# Antibody mutations at the surface of a Cro protein

Target, an 8.4 kDa Cro protein: MTSIAPPLPDASATTIEALIQDCGGVSVVARALKLSRQSVWEWLERGRLPWSELDGRTQYAPVLAGMQRELSLSVDDIRRIGLTI

Starting antibody Fv: VH: QVQLQESGPGLVKPSETLSLTCTVSGYSISGVGAWGWIRQPPGKGLEWIGSIFAFGPTIYNPSLKTRVTISVDTSKNQFSLKLSSVTAADTAVYYCARILALSEDPEDGDSPAIDIWGQGTMVTVSS VL: QSALTQPPSASGSPGQSVTISCTGTSSDIGDSNYVSWYQQHPGKAPKLMIYEDSKRASGVPDRFSGSKSGNTASLTVSGLQAEDEADYYCSSEAGSVLLVFGGGTKLTVL

Computed backbone of the complex, before any changes:
């Protein structure tokens, strides 16, 4: 058996779950951002980054952009995941 | 201190476009925050129209989404509302606002509140 | 759906306490969404009173307090004064970054 599904580069198709997994998973992301695992889980439950990331109070998306292994989403793409635009 | 002031025509004809501008003073519109429009029909409650985020997209109330555009002019430190195809139901006081996630705890990033409101401007839709 | 439910009116005498409720679904209020409260005097813009369920905005007297239990948020005004006569609105996030308001409560000071 081989993996044949490449990562999806389209921001409209990418989920927070797919991004977090590509960044190394919940525990790795939580450690990198100095957050509890519960906070990262809440992003997965909501399907988006928090309000504070959109209004600019936090800068999680730049860190996540640098942690991607197969994906190549921009900071702006990451901030838009899960939003109904 | 930060102030928001609405400006624009107070009377709009049915089927035309309502157009308002909010001028922000004492704070850069490119700074932390989201910038929103809220309206209130006479004697009625508050209705959020939409918000434009400093570091994110523009989000609209689904009930208005097909008719509304919010935009920013950073050179004038202003943001605007356009609402197309107006009817008498669009008669209201229109407020511009700043919205922030106000919690001091970075773990609580989903705590938005409207901390600054404009004075409000009445827009009447009438022939 | 997604509308927050407030009683249309509430009243109390000077010096008493009055509590205004704001009820939504678990997705509107519950543990996952913070509630804010706004006071509006006639002909004026609303003013932020409470954010993050229970934190008072700058300059708000400590006789205003907020709380949340289950899907219901509450604003309590103690030591009721004449200037507290106003309309009060709750607000929260509905769904993904969508703001909603309650229908408003007219507080009358008898």
């Amino acid at each position: 058996m081989t993996s044949i599904a490449p990562p999806l580069p389209d921001a409209s198709a990418t989920t927070i779950e797919a991004l977090i997994q590509d960044c190394g998973g919940v525990s790795v992301v939580a450690r990198a951002l100095k957050l509890s695992r519960q906070s990262v889980w809440e992003w997965l439950e909501r399907g988006r980054l928090p309000w504070s990331e959109l209004d600019g109070r936090t800068q999680y998306a730049p860190v996540l952009a640098g942690m991607q292994r197969e994906l190549s989403l921009s900071v702006d793409d990451i901030r838009r995941i899960g939003l109904t635009i | 201190q930060v102030q928001l002031q609405e400006s624009g025509p107070g009377l709009v004809k049915p089927s035309e476009t309502l157009s308002l501008t909010c001028t922000v003073s004492g704070y850069s519109i490119s700074g932390v925050g989201a910038w929103g429009w809220i309206r209130q029909p006479p004697g009625k409650g508050l209705e959020w129209i939409g918000s434009i985020f400093a570091f994110g997209p523009t989000i609209y109330n689904p009930s208005l989404k097909t008719r509304v555009t919010i935009s920013v002019d950073t050179s004038k430190n202003q943001f605007s509302l356009k609402l197309s195809s107006v009817t008498a139901a669009d008669t209201a006081v229109y407020y511009c606002a700043r919205i922030l996630a106000l919690s001091e705890d970075p773990e609580d990033g989903d705590s938005p509140a409207i901390d600054i409101w404009g004075q409000g401007t009445m827009v009447t839709v009438s022939s | 759906q997604s509308a927050l439910t407030q009683p249309p009116s509430a009243s109390g005498s000077p010096g008493q306490s009055v509590t205004i409720s704001c009820t939504g679904t678990s997705s509107d209020i519950g543990d996952s969404n913070y509630v804010s409260w706004y006071q509006q005097h006639p002909g004026k813009a609303p003013k932020l009173m409470i954010y993050e369920d229970s934190k008072r905005a700058s300059g708000v007297p400590d006789r205003f307090s907020g709380s949340k239990s289950g899907n219901t948020a509450s604003l309590t005004v103690s030591g009721l004064q004449a200037e507290d006569e106003a309309d009060y609105y709750c607000s929260s996030e509905a769904g993904s970054v969508l703001l909603v308001f309650g229908g408003g409560t007219k507080l009358t000071v008898l």

The site centred on Trp51 and the stretch through Leu54, Asp55 and Arg57. Around it lay Ser36 and Ser39, the basic pair Arg46 and Arg48, and the tail from Leu83 to Ile85. Antibody residues are marked HC (heavy chain) or LC (light chain) and numbered sequentially along each chain; unmarked residues belong to the target. All structures and binding outcomes here were computed, with no affinity measurements behind them.

## The polar rim

Round 1 changed HC glutamate 107 to tryptophan and LC serine 96 to glutamine, which was predicted to be harmful relative to the starting design. HC Glu107 had hydrogen-bonded to Ser36 and Ser39, whereas the indole only grazed Ser39. LC Gln96 gained bonds to Thr84, but these apparently could not compensate.

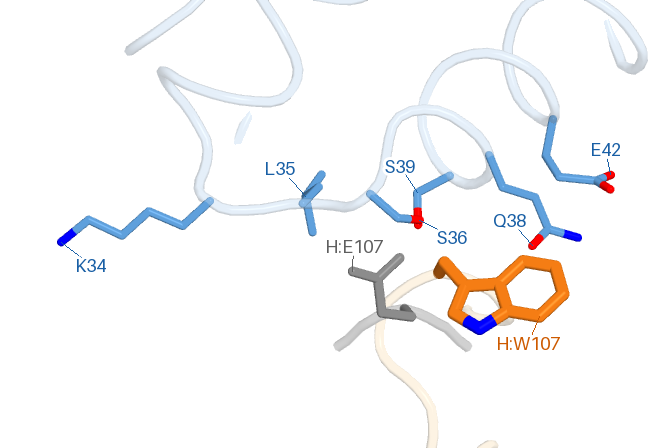
HC glutamate 107 to tryptophan near Leu35, Ser36 and Ser39, with the old side chain gray, the new one orange and target residues blue. Here and below, any dashes link polar atoms that lie close in one sampled model; a bond that most other predictions lack is treated as absent in the text.

In round 2, LC serine 96 to glycine was predicted to be harmless but brought no gain, and it was not kept. The serine had only brushed Arg48, Gly82 and Leu83, so little was lost when glycine made no stable contact.

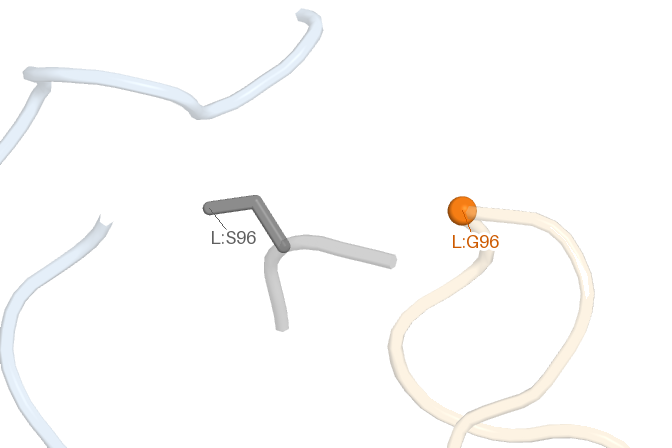
LC serine 96 to glycine, with the old binder overlaid on the new pose and no target residue near enough to draw.

Round 3 paired HC valine 32 to serine with LC serine 32 to aspartate, with no expected effect. Contact with Asp55, Gly56 and Arg57 faded at the HC position, and the LC backbone lost its bond to Arg46, suggesting that neither was essential. The starting design remained the running best.

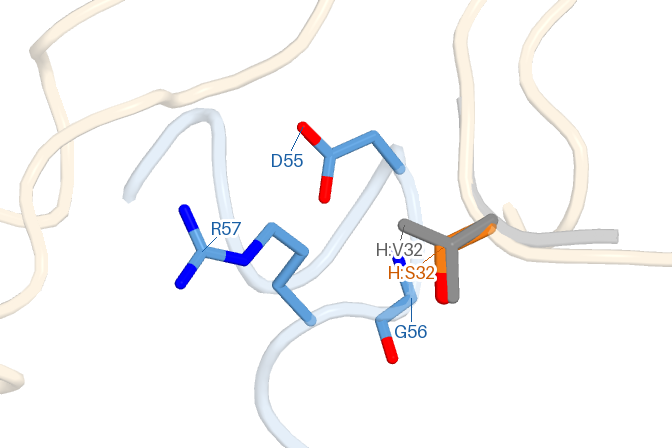
HC valine 32 to serine beside Asp55, Gly56 and Arg57.

## Around Trp51 and Asp55

HC alanine 101 to serine and LC leucine 98 to threonine, in round 4, were predicted to be helpful and entered the running best. HC Ser101 retained the backbone bonds to Asp55 and Arg57 and added side-chain bonds to both, plausibly because a small hydroxyl suited this charged spot. LC Thr98 came lightly against Trp51, where leucine had made no lasting contact. Their contributions were not separated.

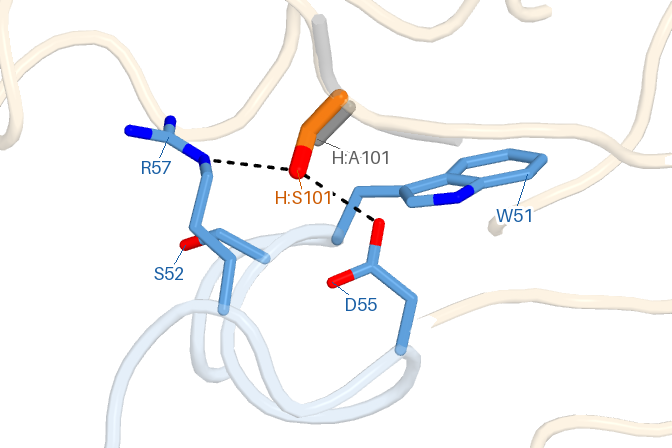
HC alanine 101 to serine among Trp51, Ser52, Asp55 and Arg57.

Round 5 tried HC glycine 56 to serine with HC proline 112 to glutamine; the pair was expected to hurt and was dropped. HC Ser56 sat more closely against Leu54, and HC Gln112 still met Trp51. However, HC Ser101 lost its Ser52 contact and some bonding to Asp55 and Arg57, perhaps because removing the proline loosened the loop.

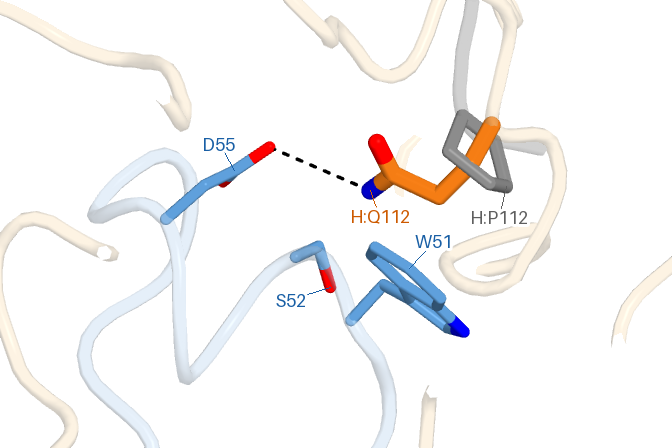
HC proline 112 to glutamine near Trp51, Ser52 and Asp55.

Round 6 made HC phenylalanine 53 to leucine and HC glutamate 107 to aspartate. Together they were expected to help, and both were carried forward. HC Leu53 kept the hydrophobic contact with Trp51 and Leu54 while withdrawing from Asp55, and the backbone bond to Leu54 passed from HC Phe55 to HC Ala54. HC Asp107 preserved the bonds to Ser36 and Ser39 and added one from its backbone to Ser39. Either smaller residue may have allowed a closer fit.

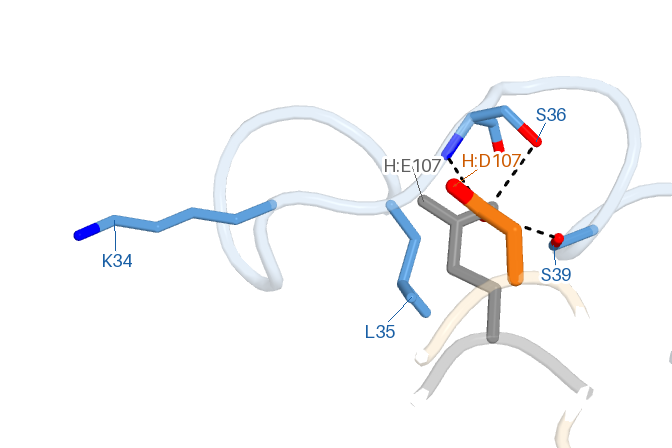
HC glutamate 107 to aspartate beside Leu35, Ser36 and Ser39.

For round 7, HC glycine 33 to tyrosine was predicted to be very harmful and was discarded. The backbone bond to Asp55 survived, but the ring gained no contact, while HC Val32 left Asp55 and HC Leu53 left Leu54. There was probably too little room for so large a side chain.

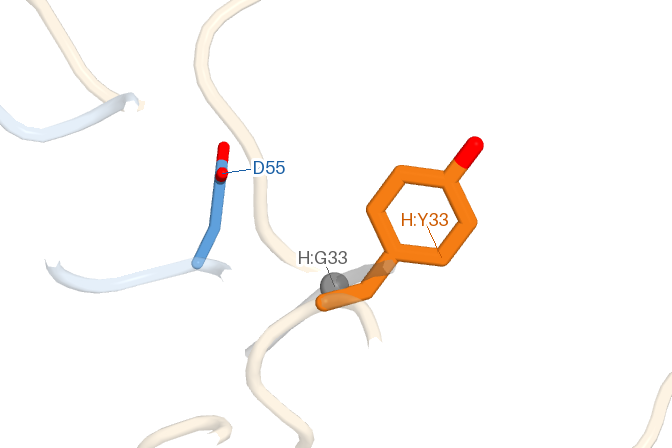
HC glycine 33 to tyrosine next to Asp55.

HC aspartate 110 to tyrosine, in round 8, was expected to hurt and was also set aside. Aspartate had formed salt bridges with Arg46 and Arg48 and a hydrogen bond to the Trp51 backbone. Tyrosine lay against Trp43, Arg46 and Pro50, seemingly a poor exchange for a carboxylate in this basic patch.

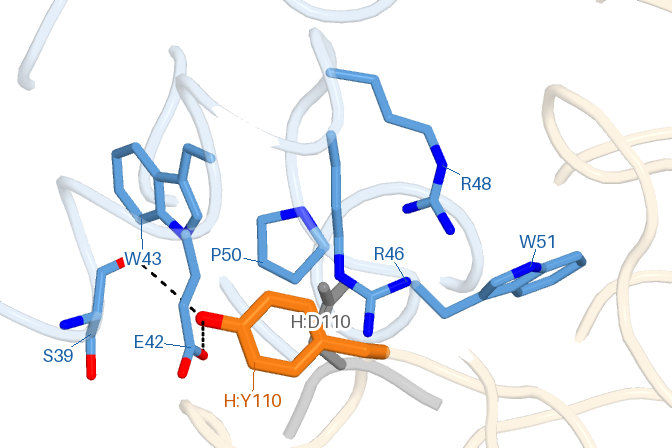
HC aspartate 110 to tyrosine among Trp43, Arg46, Arg48, Pro50 and Trp51.

Round 9 combined HC isoleucine 59 to arginine with HC serine 101 to glycine, and the prediction was severely harmful, so neither was kept. Previously, HC Ile59 had touched Ile85, and HC Ser101 had met Trp51, Asp55 and Arg57. The variant could not be placed reliably on the target, leaving its contacts unknown. A charge beside the hydrophobic tail or a more flexible loop might have been responsible.

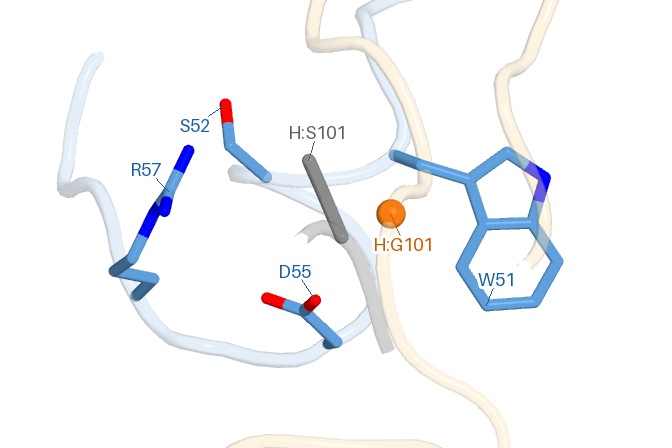
HC serine 101 to glycine, with the variant overlaid on the earlier pose near Trp51, Ser52, Asp55 and Arg57.

## The light-chain edge and the target's tail

Round 10 changed LC valine 97 to alanine, which was predicted to be helpful and joined the running best. Valine had touched Arg48, Trp51, Leu54 and Leu83; alanine touched only Trp51. The shrinking contact did not explain the gain, though the branched side chain may have been crowded.

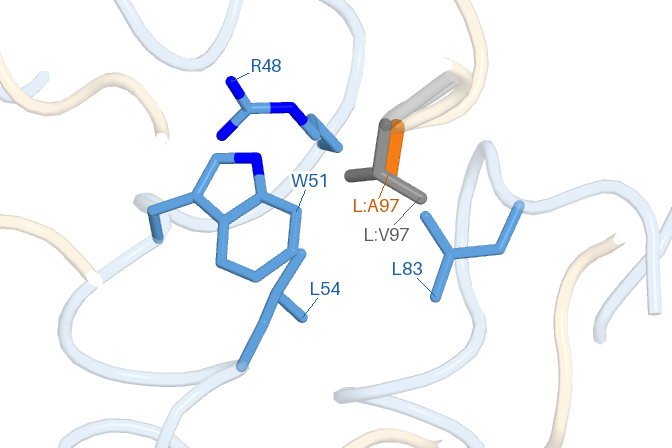
LC valine 97 to alanine near Arg48, Trp51, Leu54 and Leu83.

In round 11, LC serine 32 to aspartate on its own was predicted to be harmless, and serine stayed. A hydrogen bond to Glu45 gave way to neighbouring negative charges, while the backbone bond to Arg46 held. The nearby arginine may have softened the repulsion.

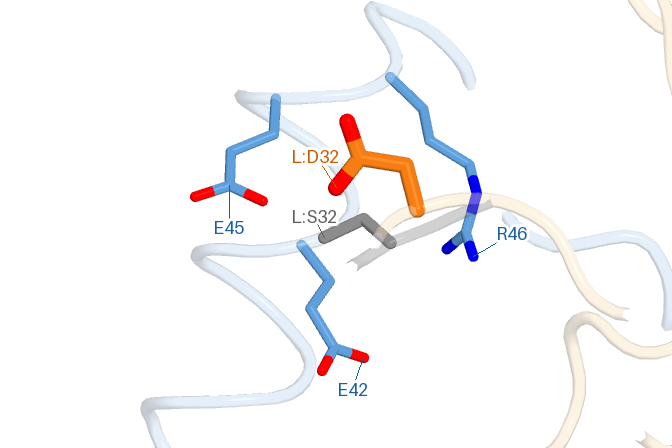
LC serine 32 to aspartate near Glu42, Glu45 and Arg46.

Round 12 introduced HC isoleucine 59 to phenylalanine and HC serine 111 to aspartate, which were expected to hurt badly and were rejected. The ring turned slight contact with the tail into packing along Leu83, Thr84 and Ile85. HC 111 only skimmed Trp51 before and after, and LC Ser32 lost its bond to Glu45. These changes hardly accounted for so large a decline.

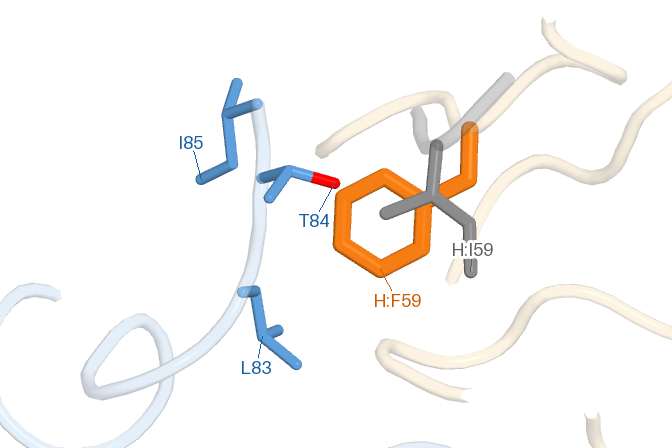
HC isoleucine 59 to phenylalanine against Leu83, Thr84 and Ile85.

## Heavy-chain loops and their neighbours

HC valine 32 to tyrosine and HC aspartate 107 to alanine made up round 13; they were predicted to be harmful and went no further. HC Tyr32 traded Asp55 for Gly56 while staying against Arg57. HC Ala107 lost the bonds to Ser36 and Ser39, as tryptophan had, strengthening the inference that these serines favored a carboxylate partner.

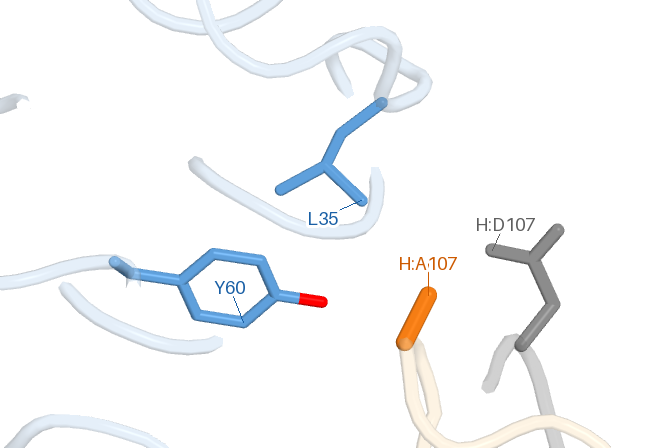
HC aspartate 107 to alanine near Leu35 and Tyr60, with the old binder overlaid on the new pose.

Round 14, HC serine 101 to leucine with HC glutamate 104 to arginine, was expected to hurt, leaving the running best unchanged. HC Leu101 kept the backbone bond to Asp55 and added contact with Ser52, while HC 104 remained at the fringe of Arg57. Hydrophobic bulk in a polar spot, or positive charge near Arg57, could have been the cost.

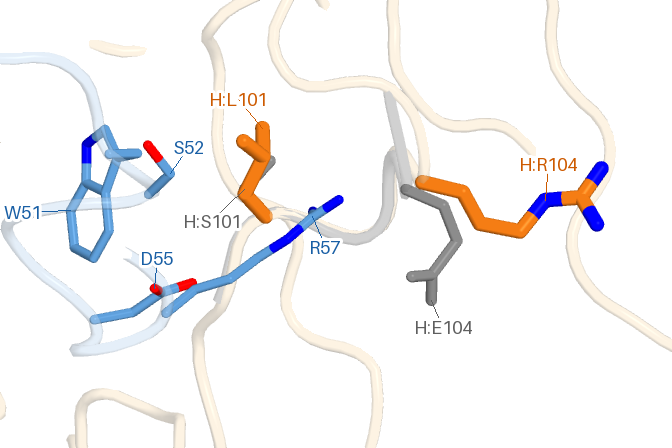
HC serine 101 to leucine and HC glutamate 104 to arginine, with Trp51, Ser52, Asp55 and Arg57.

In round 15, HC leucine 53 to methionine and HC threonine 58 to leucine were predicted to be strongly harmful and were not retained. Methionine reached Trp51 but lost Leu54, and HC 58 stayed marginal to Thr84 and Ile85. Leucine may have filled the space at HC 53 better, although the contacts only partly explained the decline.

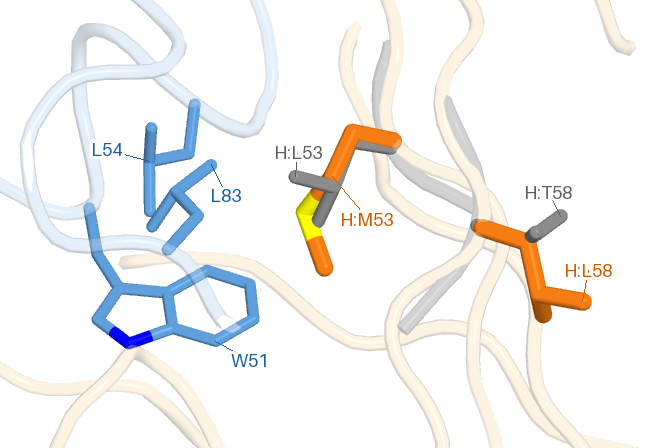
HC leucine 53 to methionine and HC threonine 58 to leucine, with Trp51, Leu54 and Leu83.

Round 16 joined HC proline 57 to alanine with LC serine 96 to glycine. The combination was expected to help and became the running best. HC Ala57 largely released Arg80 and Ile85, while LC 96 exchanged a bond to the Gly82 backbone for a backbone-to-backbone bond with Thr84. HC Ile59 settled against Leu83 and Thr84, and HC Lys65 bonded to the Ile85 backbone, suggesting a better-seated tail. Since this glycine had been neutral in an earlier design, the gain could have come from the alanine, the pairing or the changed surroundings.

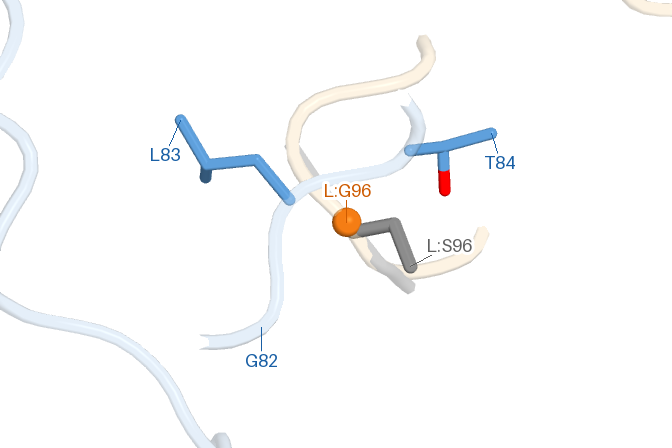
LC serine 96 to glycine beside Gly82, Leu83 and Thr84.

Round 17 changed HC alanine 34 to arginine and HC leucine 53 to glutamine, a pair predicted to be very harmful and left out. Arginine extended from Trp51 to Leu54 and Asp55, bonding to the Leu54 backbone, but glutamine abandoned Trp51 and Leu54 for Asp55. HC Ala54 also lost its backbone bond to Leu54. The larger or more polar side chains probably disturbed a snug hydrophobic patch.

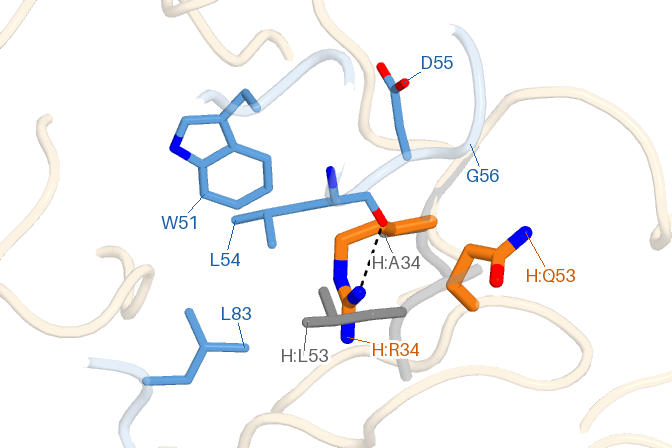
HC alanine 34 to arginine and HC leucine 53 to glutamine around Trp51, Leu54 and Asp55.

HC serine 101 to phenylalanine and LC glycine 96 to leucine, in round 18, were expected to hurt greatly and were not adopted. HC Phe101 added contact with Ser52 and Arg57. LC Leu96 lay along Arg46, Gly47, Arg48 and Gly82 but gave up the bond to Thr84, from which HC Ile59 and LC Thr98 also parted. The added bulk may have displaced the tail.

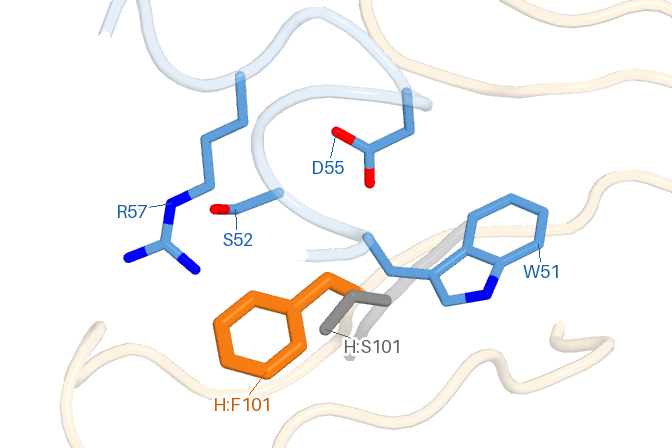
HC serine 101 to phenylalanine among Trp51, Ser52, Asp55 and Arg57.

## What the target favored

The best design overall came from round 16: VH: QVQLQESGPGLVKPSETLSLTCTVSGYSISGVGAWGWIRQPPGKGLEWIGSILAFGATIYNPSLKTRVTISVDTSKNQFSLKLSSVTAADTAVYYCARILSLSEDPDDGDSPAIDIWGQGTMVTVSS VL: QSALTQPPSASGSPGQSVTISCTGTSSDIGDSNYVSWYQQHPGKAPKLMIYEDSKRASGVPDRFSGSKSGNTASLTVSGLQAEDEADYYCSSEAGGATLVFGGGTKLTVL

It carried HC Leu53, Ala57, Ser101 and Asp107 with LC Gly96, Ala97 and Thr98. Its interface was modelled with confidence, and it was predicted to bind far better than the start.

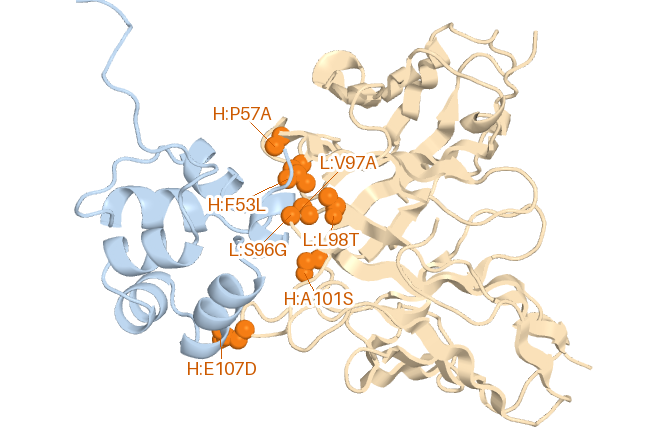
The final complex, with the target pale blue, the binder pale orange and side chains differing from the start as orange spheres.

The predictions favored compact, mostly hydrophobic side chains around Trp51 and Leu54, notably HC Ala34, Leu53 and Pro112 and LC Ala97. They favored small residues where the backbone bonded to the target: HC Gly33 and Ser101 at Asp55, and LC Gly96 at Thr84, with HC Ile59 alongside the tail. Carboxylates suited HC 107 at Ser36 and Ser39, and HC 110 at the Trp51 backbone, although the latter's salt bridges were absent from the final model. The unmutated LC Glu93 paired with Arg48.

The changes to avoid were bulk at HC 33, HC 101 or LC 96, loss of the acids at HC 107 and HC 110, and substitutions that pulled HC 53 away from Leu54. Most of these preferences came from paired mutations, so only those at HC 33, HC 110 and LC 97 were isolated. Across the site, close fit and well-placed hydrogen bonds appeared to matter more than added contact.